Q: Which surface of the target does the binder cover?

A: The target is a DUF982 domain-containing protein from Tardiphaga. Two helices of a 76-residue minibinder cover a largely nonpolar stretch of target helix and the loop after it, with charged residues around the rim. All structures and binding effects here are computed, and however plausible, none is measured.

Q: These are the sequences I have.

Target: MIFEPIRLMPGAPGQPPAKDRTIFSLLAAIRWVQRYVNSEAKTTPRWVKLIAVLNDATAGRIDPPEVRTALHVALMAEGWAMPDELEQPHVFQSAAPNDS

Starting binder: STPEERRKAKRDRLIREVLADLRDQIEAAAKLGDPEKKQAKFDKIRRRLRFFASVASDAETKRLIAELLRLIDENA

This is the structural model for those sequences.
């Protein structure tokens, strides 16, 4: 399962050397949550809701855009992603670069 | 509606989902016993809310952001 990439902010957990740190698959999302969301955080409503979506998607019950939306919301709430096509003061509605 | 209008509406719907999460975070932070941790969490949430206020396009989303900022001030 592949979806439109989500760009991670520099302050998000993970390996920092790639300037194009993105998540764009169900498997990558599952691995990222397993690796970088600690066990205490995984019991909070934010991450419990996302994990339930990831499990449902693994079972084929949820389509890729819904997985992306749930992941994007959780990351934005932490400040680890921004809304698509947004830059702070210089935003004029350009699409964010995709892919890594 | 135009593609631009649909994109802005989708973005504001995403923001409103994040605002629901941030409300839960404000209420949880208000219960923290450590004043330094409480203030740090409120500062982080304020920065998030001010950012979303700068990019929100519809009046409902902007009203919700203002409401959450007031909720922080009441519990600070």
């Amino acid at each position: 399962m592949i979806f439109e990439p989500i760009r991670l902010m520099p302050g998000a957990p993970g390996q920092p050397p790639a300037k194009d740190r993105t998540i764009f698959s169900l498997l990558a999302a599952i691995r990222w949550v397993q690796r970088y969301v600690n066990s205490e955080a995984k019991t909070t409503p934010r991450w419990v809701k996302l994990i339930a979506v990831l499990n449902d998607a693994t079972a084929g019950r949820i389509d890729p855009p819904e997985v992306r939306t749930a992941l994007h919301v959780a990351l934005m709430a932490e400040g680890w992603a921004m809304p698509d096509e947004l830059e702070q003061p210089h935003v004029f509605q350009s699409a964010a670069p995709n892919d890594s | 509606s135009t593609p631009e209008e649909r994109r802005k509406a989708k973005r504001d719907r995403l923001i409103r989902e994040v605002l629901a999460d941030l409300r839960d975070q404000i209420e949880a932070a208000a219960k923290l016993g450590d004043p330094e941790k409480k203030q740090a969490k409120f500062d982080k949430i304020r920065r998030r809310l001010r950012f979303f206020a700068s990019v929100a396009s519809d009046a409902e989303t902007k009203r919700l952001i203002a409401e959450l900022l007031r909720l922080i001030d009441e519990n600070a």

What does the first step, D21Y in the binder's first helix, do?

A: It is predicted to impair binding. Asp21 forms a salt bridge with target Arg46 and rests against Ala77. Tyrosine is bulkier and lacks the charge, which may explain why the variant has no reliable placement.

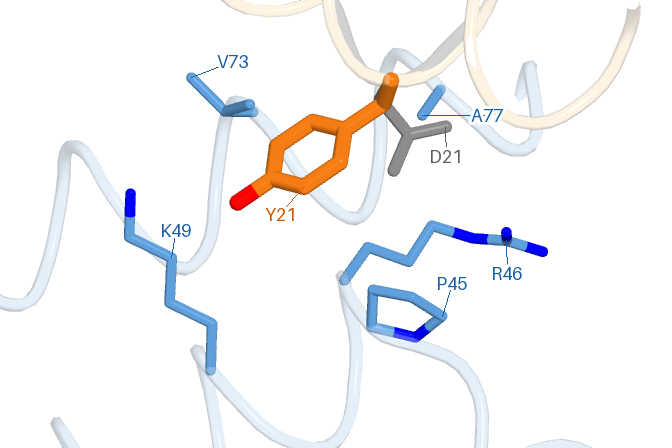
D21Y, with the old side chain gray, the new one orange, and target residues including Arg46, Val73 and Ala77 blue. The close-ups each come from a single predicted structure, whose polar contacts are dashed; the discussion ignores those that don't recur across predictions.

Q: And L22T, next door?

A: It ranks worse than the start. Leu22 only grazes target Ala77, and the threonine variant's position is uncertain, so the contacts do little to explain the loss.

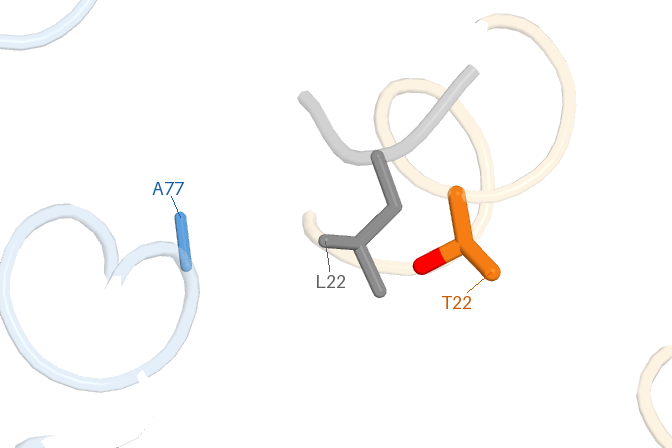
L22T beside target Ala77.

Q: What about V18L, also in the first helix?

A: That brings a large predicted loss. Val18 nestles against target Val73, Met76 and Ala77. No dependable complex emerges with leucine, whose longer side chain may not fit the space.

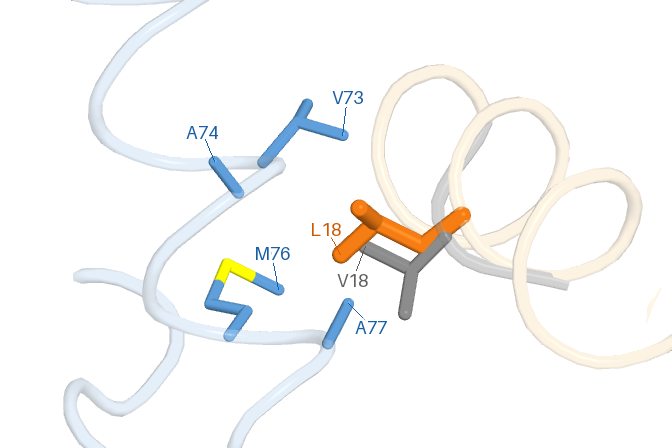
V18L laid onto the earlier pose, with target Val73, Met76 and Ala77.

Q: How does R7T/Q25D/R48D, spanning both helices, fare?

A: It ranks far worse, with no clear docking arrangement. In the start, binder Arg7 and Gln25 brush target Glu85 and Arg46 respectively, while Arg48 lies against target Gly79. Losing positive charge near an acidic stretch could hurt, but no substitution can be singled out.

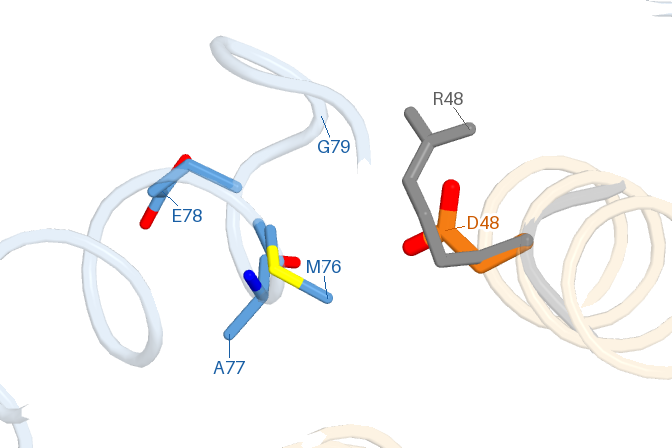
R48D laid onto the earlier pose, with target Met76 through Gly79.

Q: What happens with K44H, in the second helix?

A: The modelled interaction gets much stronger, and this becomes the current lead. Lys44 has a salt bridge to target Glu78, whereas His44 only skims Ala77 and Glu78. Binder Asp21 also loses its packing against target Ala77. These contacts do not account for the gain.

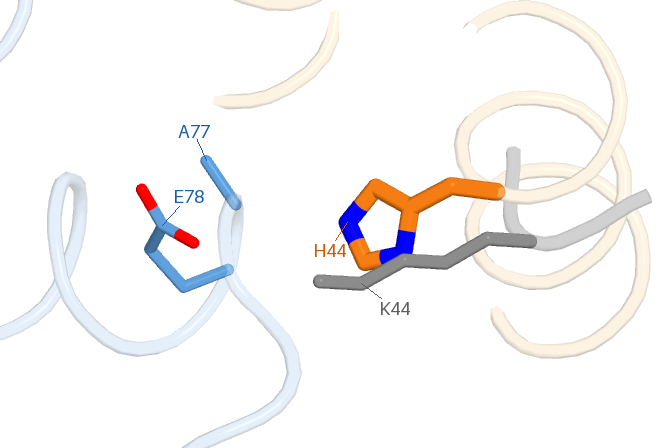
K44H beside target Ala77 and Glu78.

Q: With His44 in place, what does R48E/F51W/V55K do to that helix?

A: It is far inferior by the score. Arg48 hydrogen-bonds to the backbone of target Met76, Phe51 covers target Met82 and Pro83, and Val55 meets target Leu86. The variant cannot be placed reliably; the reversed charge, larger ring or lysine at a nonpolar contact could each contribute.

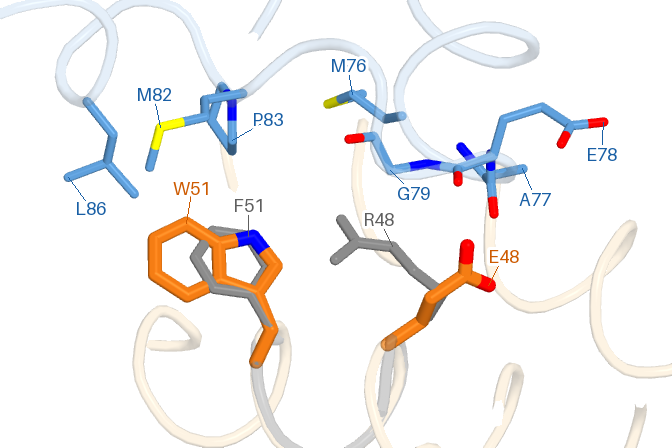
F51W and R48E laid onto the earlier pose, with target Met76, Gly79, Met82 and Pro83.

Q: And D21P?

A: It is predicted to impair binding severely, and its pose is unresolved. Proline cannot replace the salt bridge to target Arg46, and because it lacks a backbone amide hydrogen, it probably disturbs the first helix too.

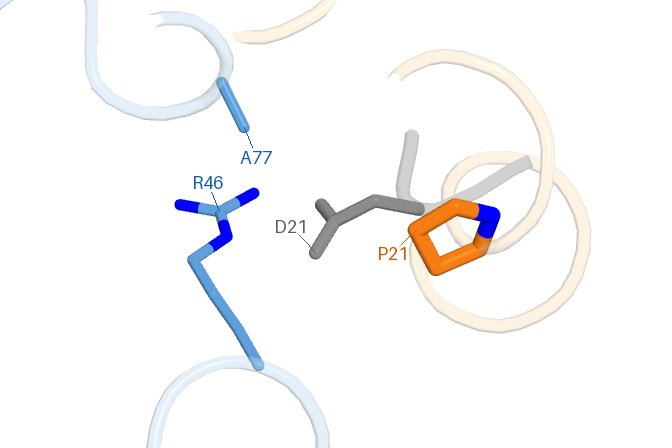
D21P laid onto the earlier pose, with target Arg46 and Ala77.

Q: What about the combination D21P/R48I/V55L?

A: It also ranks far worse than the current lead, without a trustworthy pose. The replaced residues contact target Arg46, Met76, Gly79 and Leu86. Since D21P alone causes a large predicted loss, this step says little about the other two substitutions.

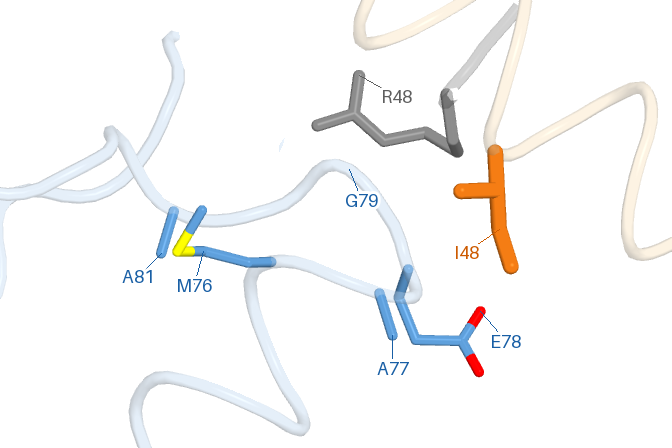
R48I with target Met76 through Gly79 and Ala81.

Q: How does V18A/D24A/R50D compare?

A: The modelled interaction gets much weaker, and the binder's placement is doubtful. Binder Asp24 and Arg50 have no lasting target contact in the current lead, so suspicion falls on shrinking Val18 against target Val73, Met76 and Ala77. That substitution is not isolated, however.

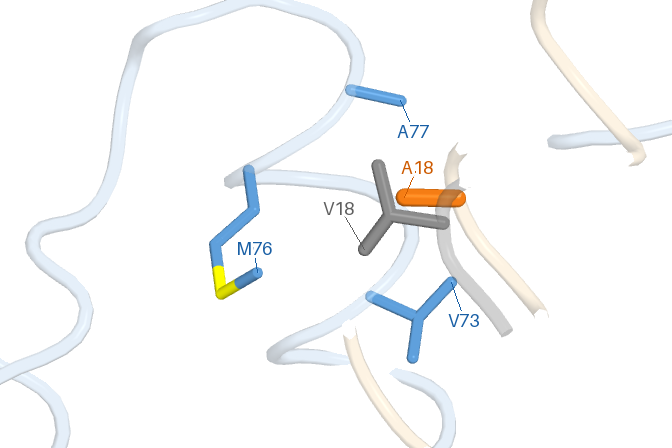
V18A with target Val73, Met76 and Ala77.

Q: What does D21Q do?

A: It ranks worse. Gln21 leans on target Val73 instead of pairing with Arg46, while binder His44 gains packing against target Glu78. Those contacts apparently do not repay the lost salt bridge, which tyrosine and proline also cannot supply.

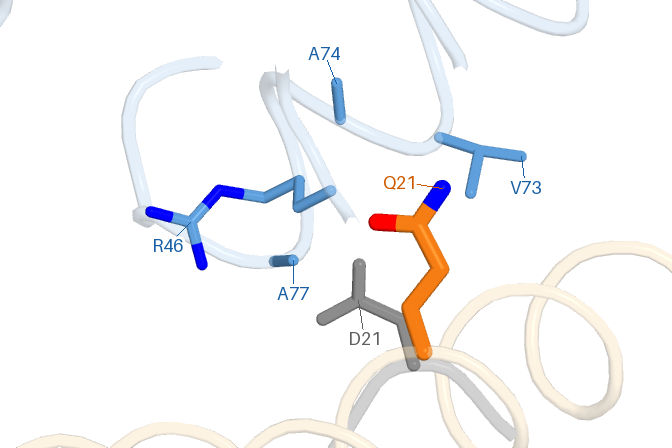
D21Q with target Arg46, Val73 and Ala77.

Q: And Q25R, one helical turn along?

A: It gives a large predicted loss. Gln25 lightly touches target Arg46, while Arg25 forms a salt bridge with target Glu78. That looks favorable, but a long, positive side chain near the target's Arg46 may cost more than the bridge returns.

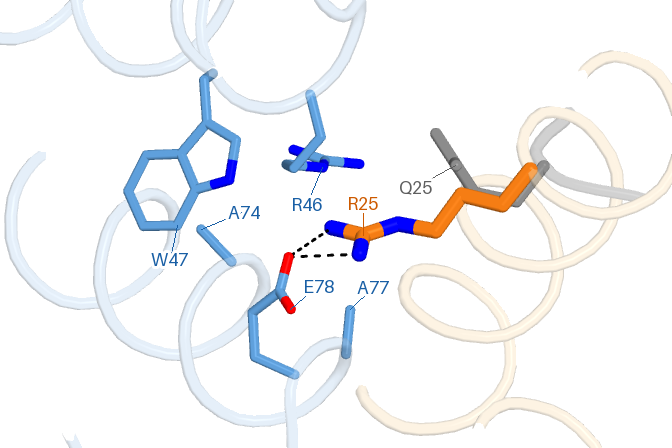
Q25R with target Arg46, Trp47 and Glu78.

Q: What about R11P, earlier in that helix?

A: It is inferior by the score. Arg11 rests on target Pro83, whereas Pro11 contacts target Glu85. Either the shifted packing or proline's strain on the helix could be responsible.

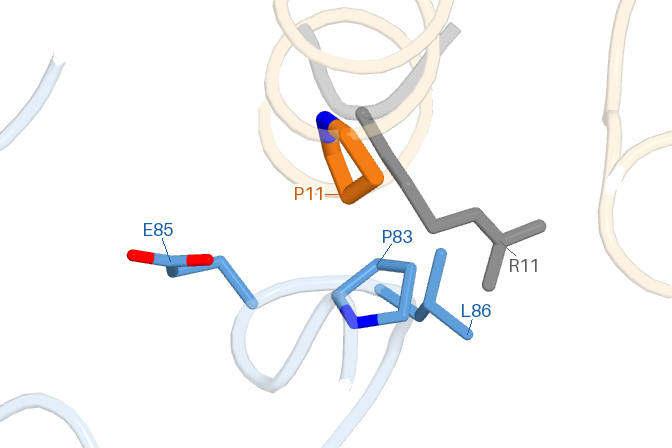
R11P with target Pro83, Glu85 and Leu86.

Q: How does H44R/R48L/F52I, all in the second helix, turn out?

A: It ranks far worse and yields no convincing complex. It removes Arg48's hydrogen bond to target Met76 and Phe52's ring against that same residue. It also replaces His44 with a long, positive side chain resembling the original lysine. These effects cannot be separated.

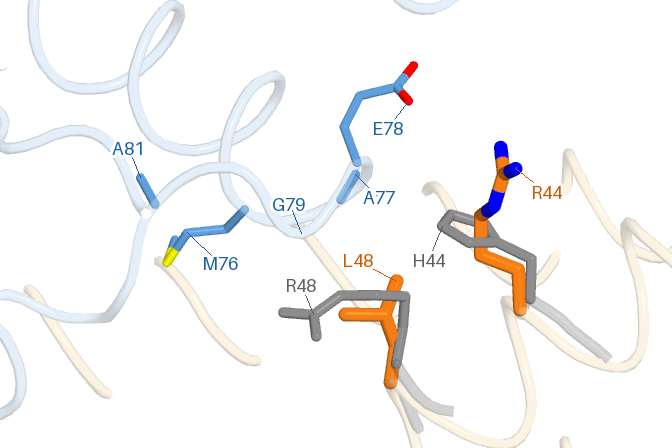
R48L and H44R laid onto the earlier pose, with target Met76 through Gly79.

Q: And R7L/D21K/L22V in the first?

A: It is predicted to impair binding greatly. In the current lead, Arg7 pairs with target Glu85, Asp21 pairs with target Arg46, and Leu22 sits at the edge of contact. The new geometry is uncertain, but neither salt bridge can survive, and Lys21 may repel the target's Arg46.

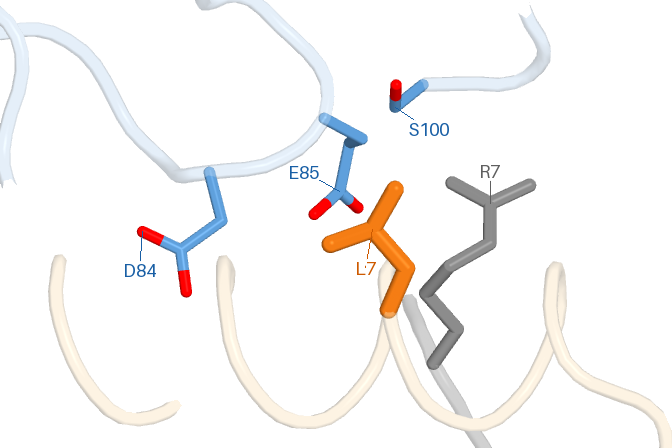
R7L laid onto the earlier pose, with target Asp84 and Glu85.

Q: What comes of Q25S/K41R/I45V?

A: A predicted gain, so all three join His44 in the current lead. Ser25 hydrogen-bonds to target Arg46, which glutamine only brushes. Binder positions 41 and 45, in the second helix, make no consistent target contact before or after. Elsewhere, His44 now packs against target Glu78 and hydrogen-bonds to its backbone, and Arg48 adds contact with target Ala77. The short, polar serine is a plausible contributor, but credit belongs to the set.

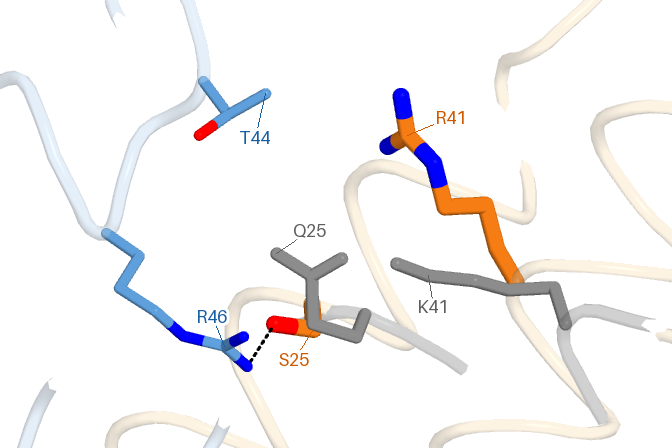
Q25S and K41R with target Thr44 and Arg46.

Q: What does E17L do in the first helix of that design?

A: It is predicted to improve binding and is carried forward. Glu17 hardly reaches target Thr69 and Val73, while Leu17 settles against Val73. A nonpolar side chain probably suits that valine better than a charged one.

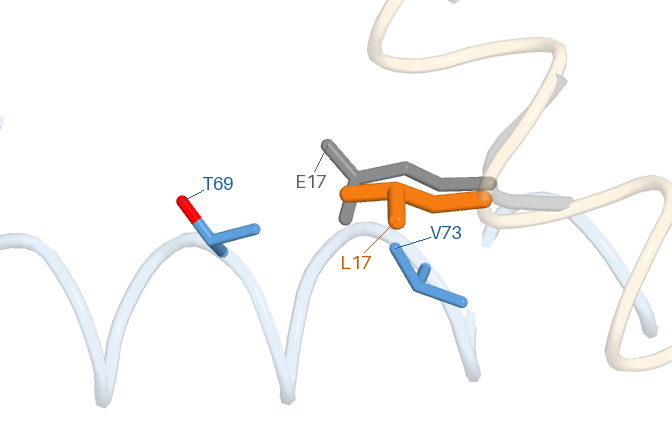
E17L with target Thr69 and Val73.

Q: And R7K?

A: It ranks about the same, so the current lead keeps arginine. Lys7 still lies against target Glu85 but loses the salt bridge, suggesting that this pairing adds little.

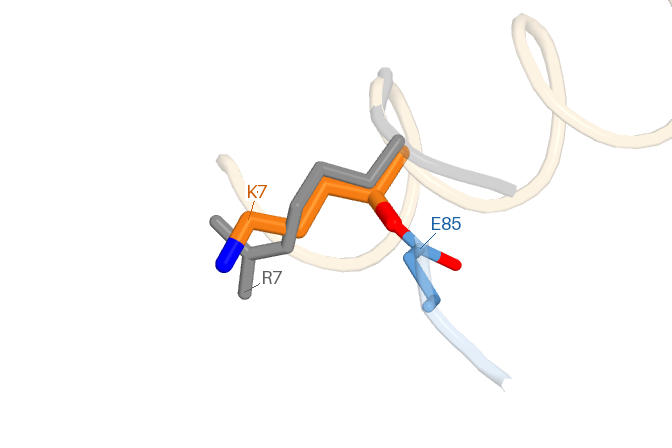
R7K beside target Glu85.

Q: What about D24E/R48L/F51D?

A: It is roughly level by the score and is not adopted. Glu24 keeps the salt bridge that Asp24 now makes with target Lys49. Leu48 loses the hydrogen bond to target Met76 and retains only glancing contacts, and His44 loses its packing on target Glu78. Where Phe51 covers target Met82 and Pro83, Asp51 meets target Phe92 and hydrogen-bonds to Ser94.

Binder Arg11 gains a salt bridge to target Glu87, though binder Glu4 comes near that same negative charge, and Asp21 regains target Ala77. The gains and losses may cancel.

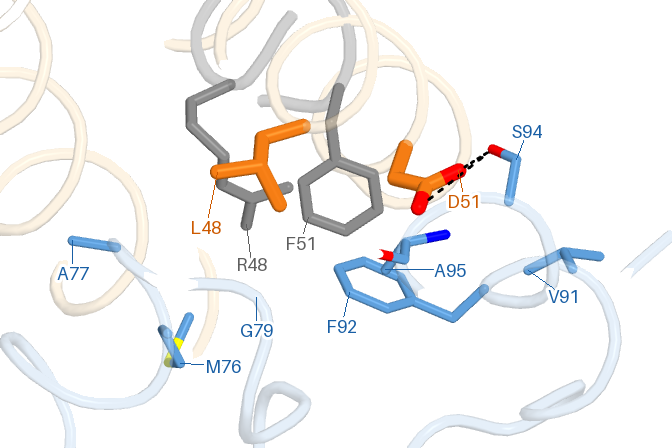
F51D and R48L with target Met76, Gly79, Phe92 and Ser94.

Q: Which design ranks best overall?

A: The one carrying E17L/Q25S/K41R/K44H/I45V. It ranks far better than the start, and its interface is predicted with confidence.

Its sequence: STPEERRKAKRDRLIRLVLADLRDSIEAAAKLGDPEKKQARFDHVRRRLRFFASVASDAETKRLIAELLRLIDENA

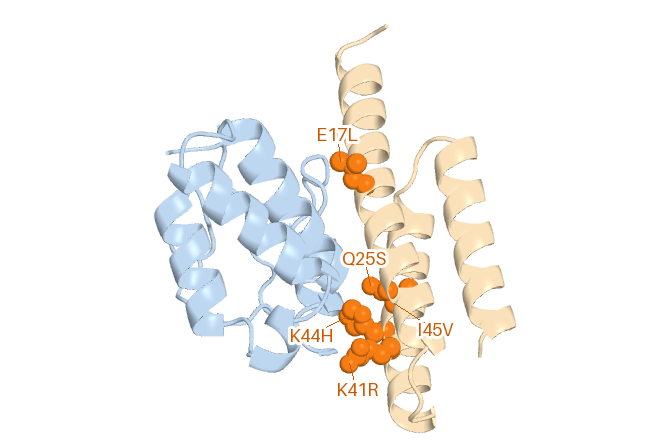
The whole final complex, with the target pale blue, the binder pale orange and side chains that differ from the start as orange spheres.

Q: So what does this target want from a binder?

A: The predictions favor a nonpolar face on the first helix, with binder Leu14, Leu17, Val18 and Leu22 covering target His72, Val73, Met76 and Ala77. Size appears to matter at position 18, where valine ranks far above leucine. Alongside, target Arg46 is best served by aspartate at binder position 21 and, less certainly, a small hydrogen-bonding residue at 25.

On the second helix, they strongly favor histidine over lysine at 44, beside target Glu78. Binder Arg48 bonds to the backbone of target Met76, while Phe51, Phe52 and Val55 provide nonpolar cover for target Met76, Met82, Pro83 and Leu86. Positions 48 and 51 can change without a predicted loss in one combination, so neither residue looks indispensable.

The predictions argue against proline in the first helix, losing the negative charge at 21, threonine at 22 and arginine at 25. Nor do they reward salt bridges for their own sake: the one to target Arg46 appears valuable, but reaching target Glu78 with Lys44 or Arg25 ranks far worse than the alternatives.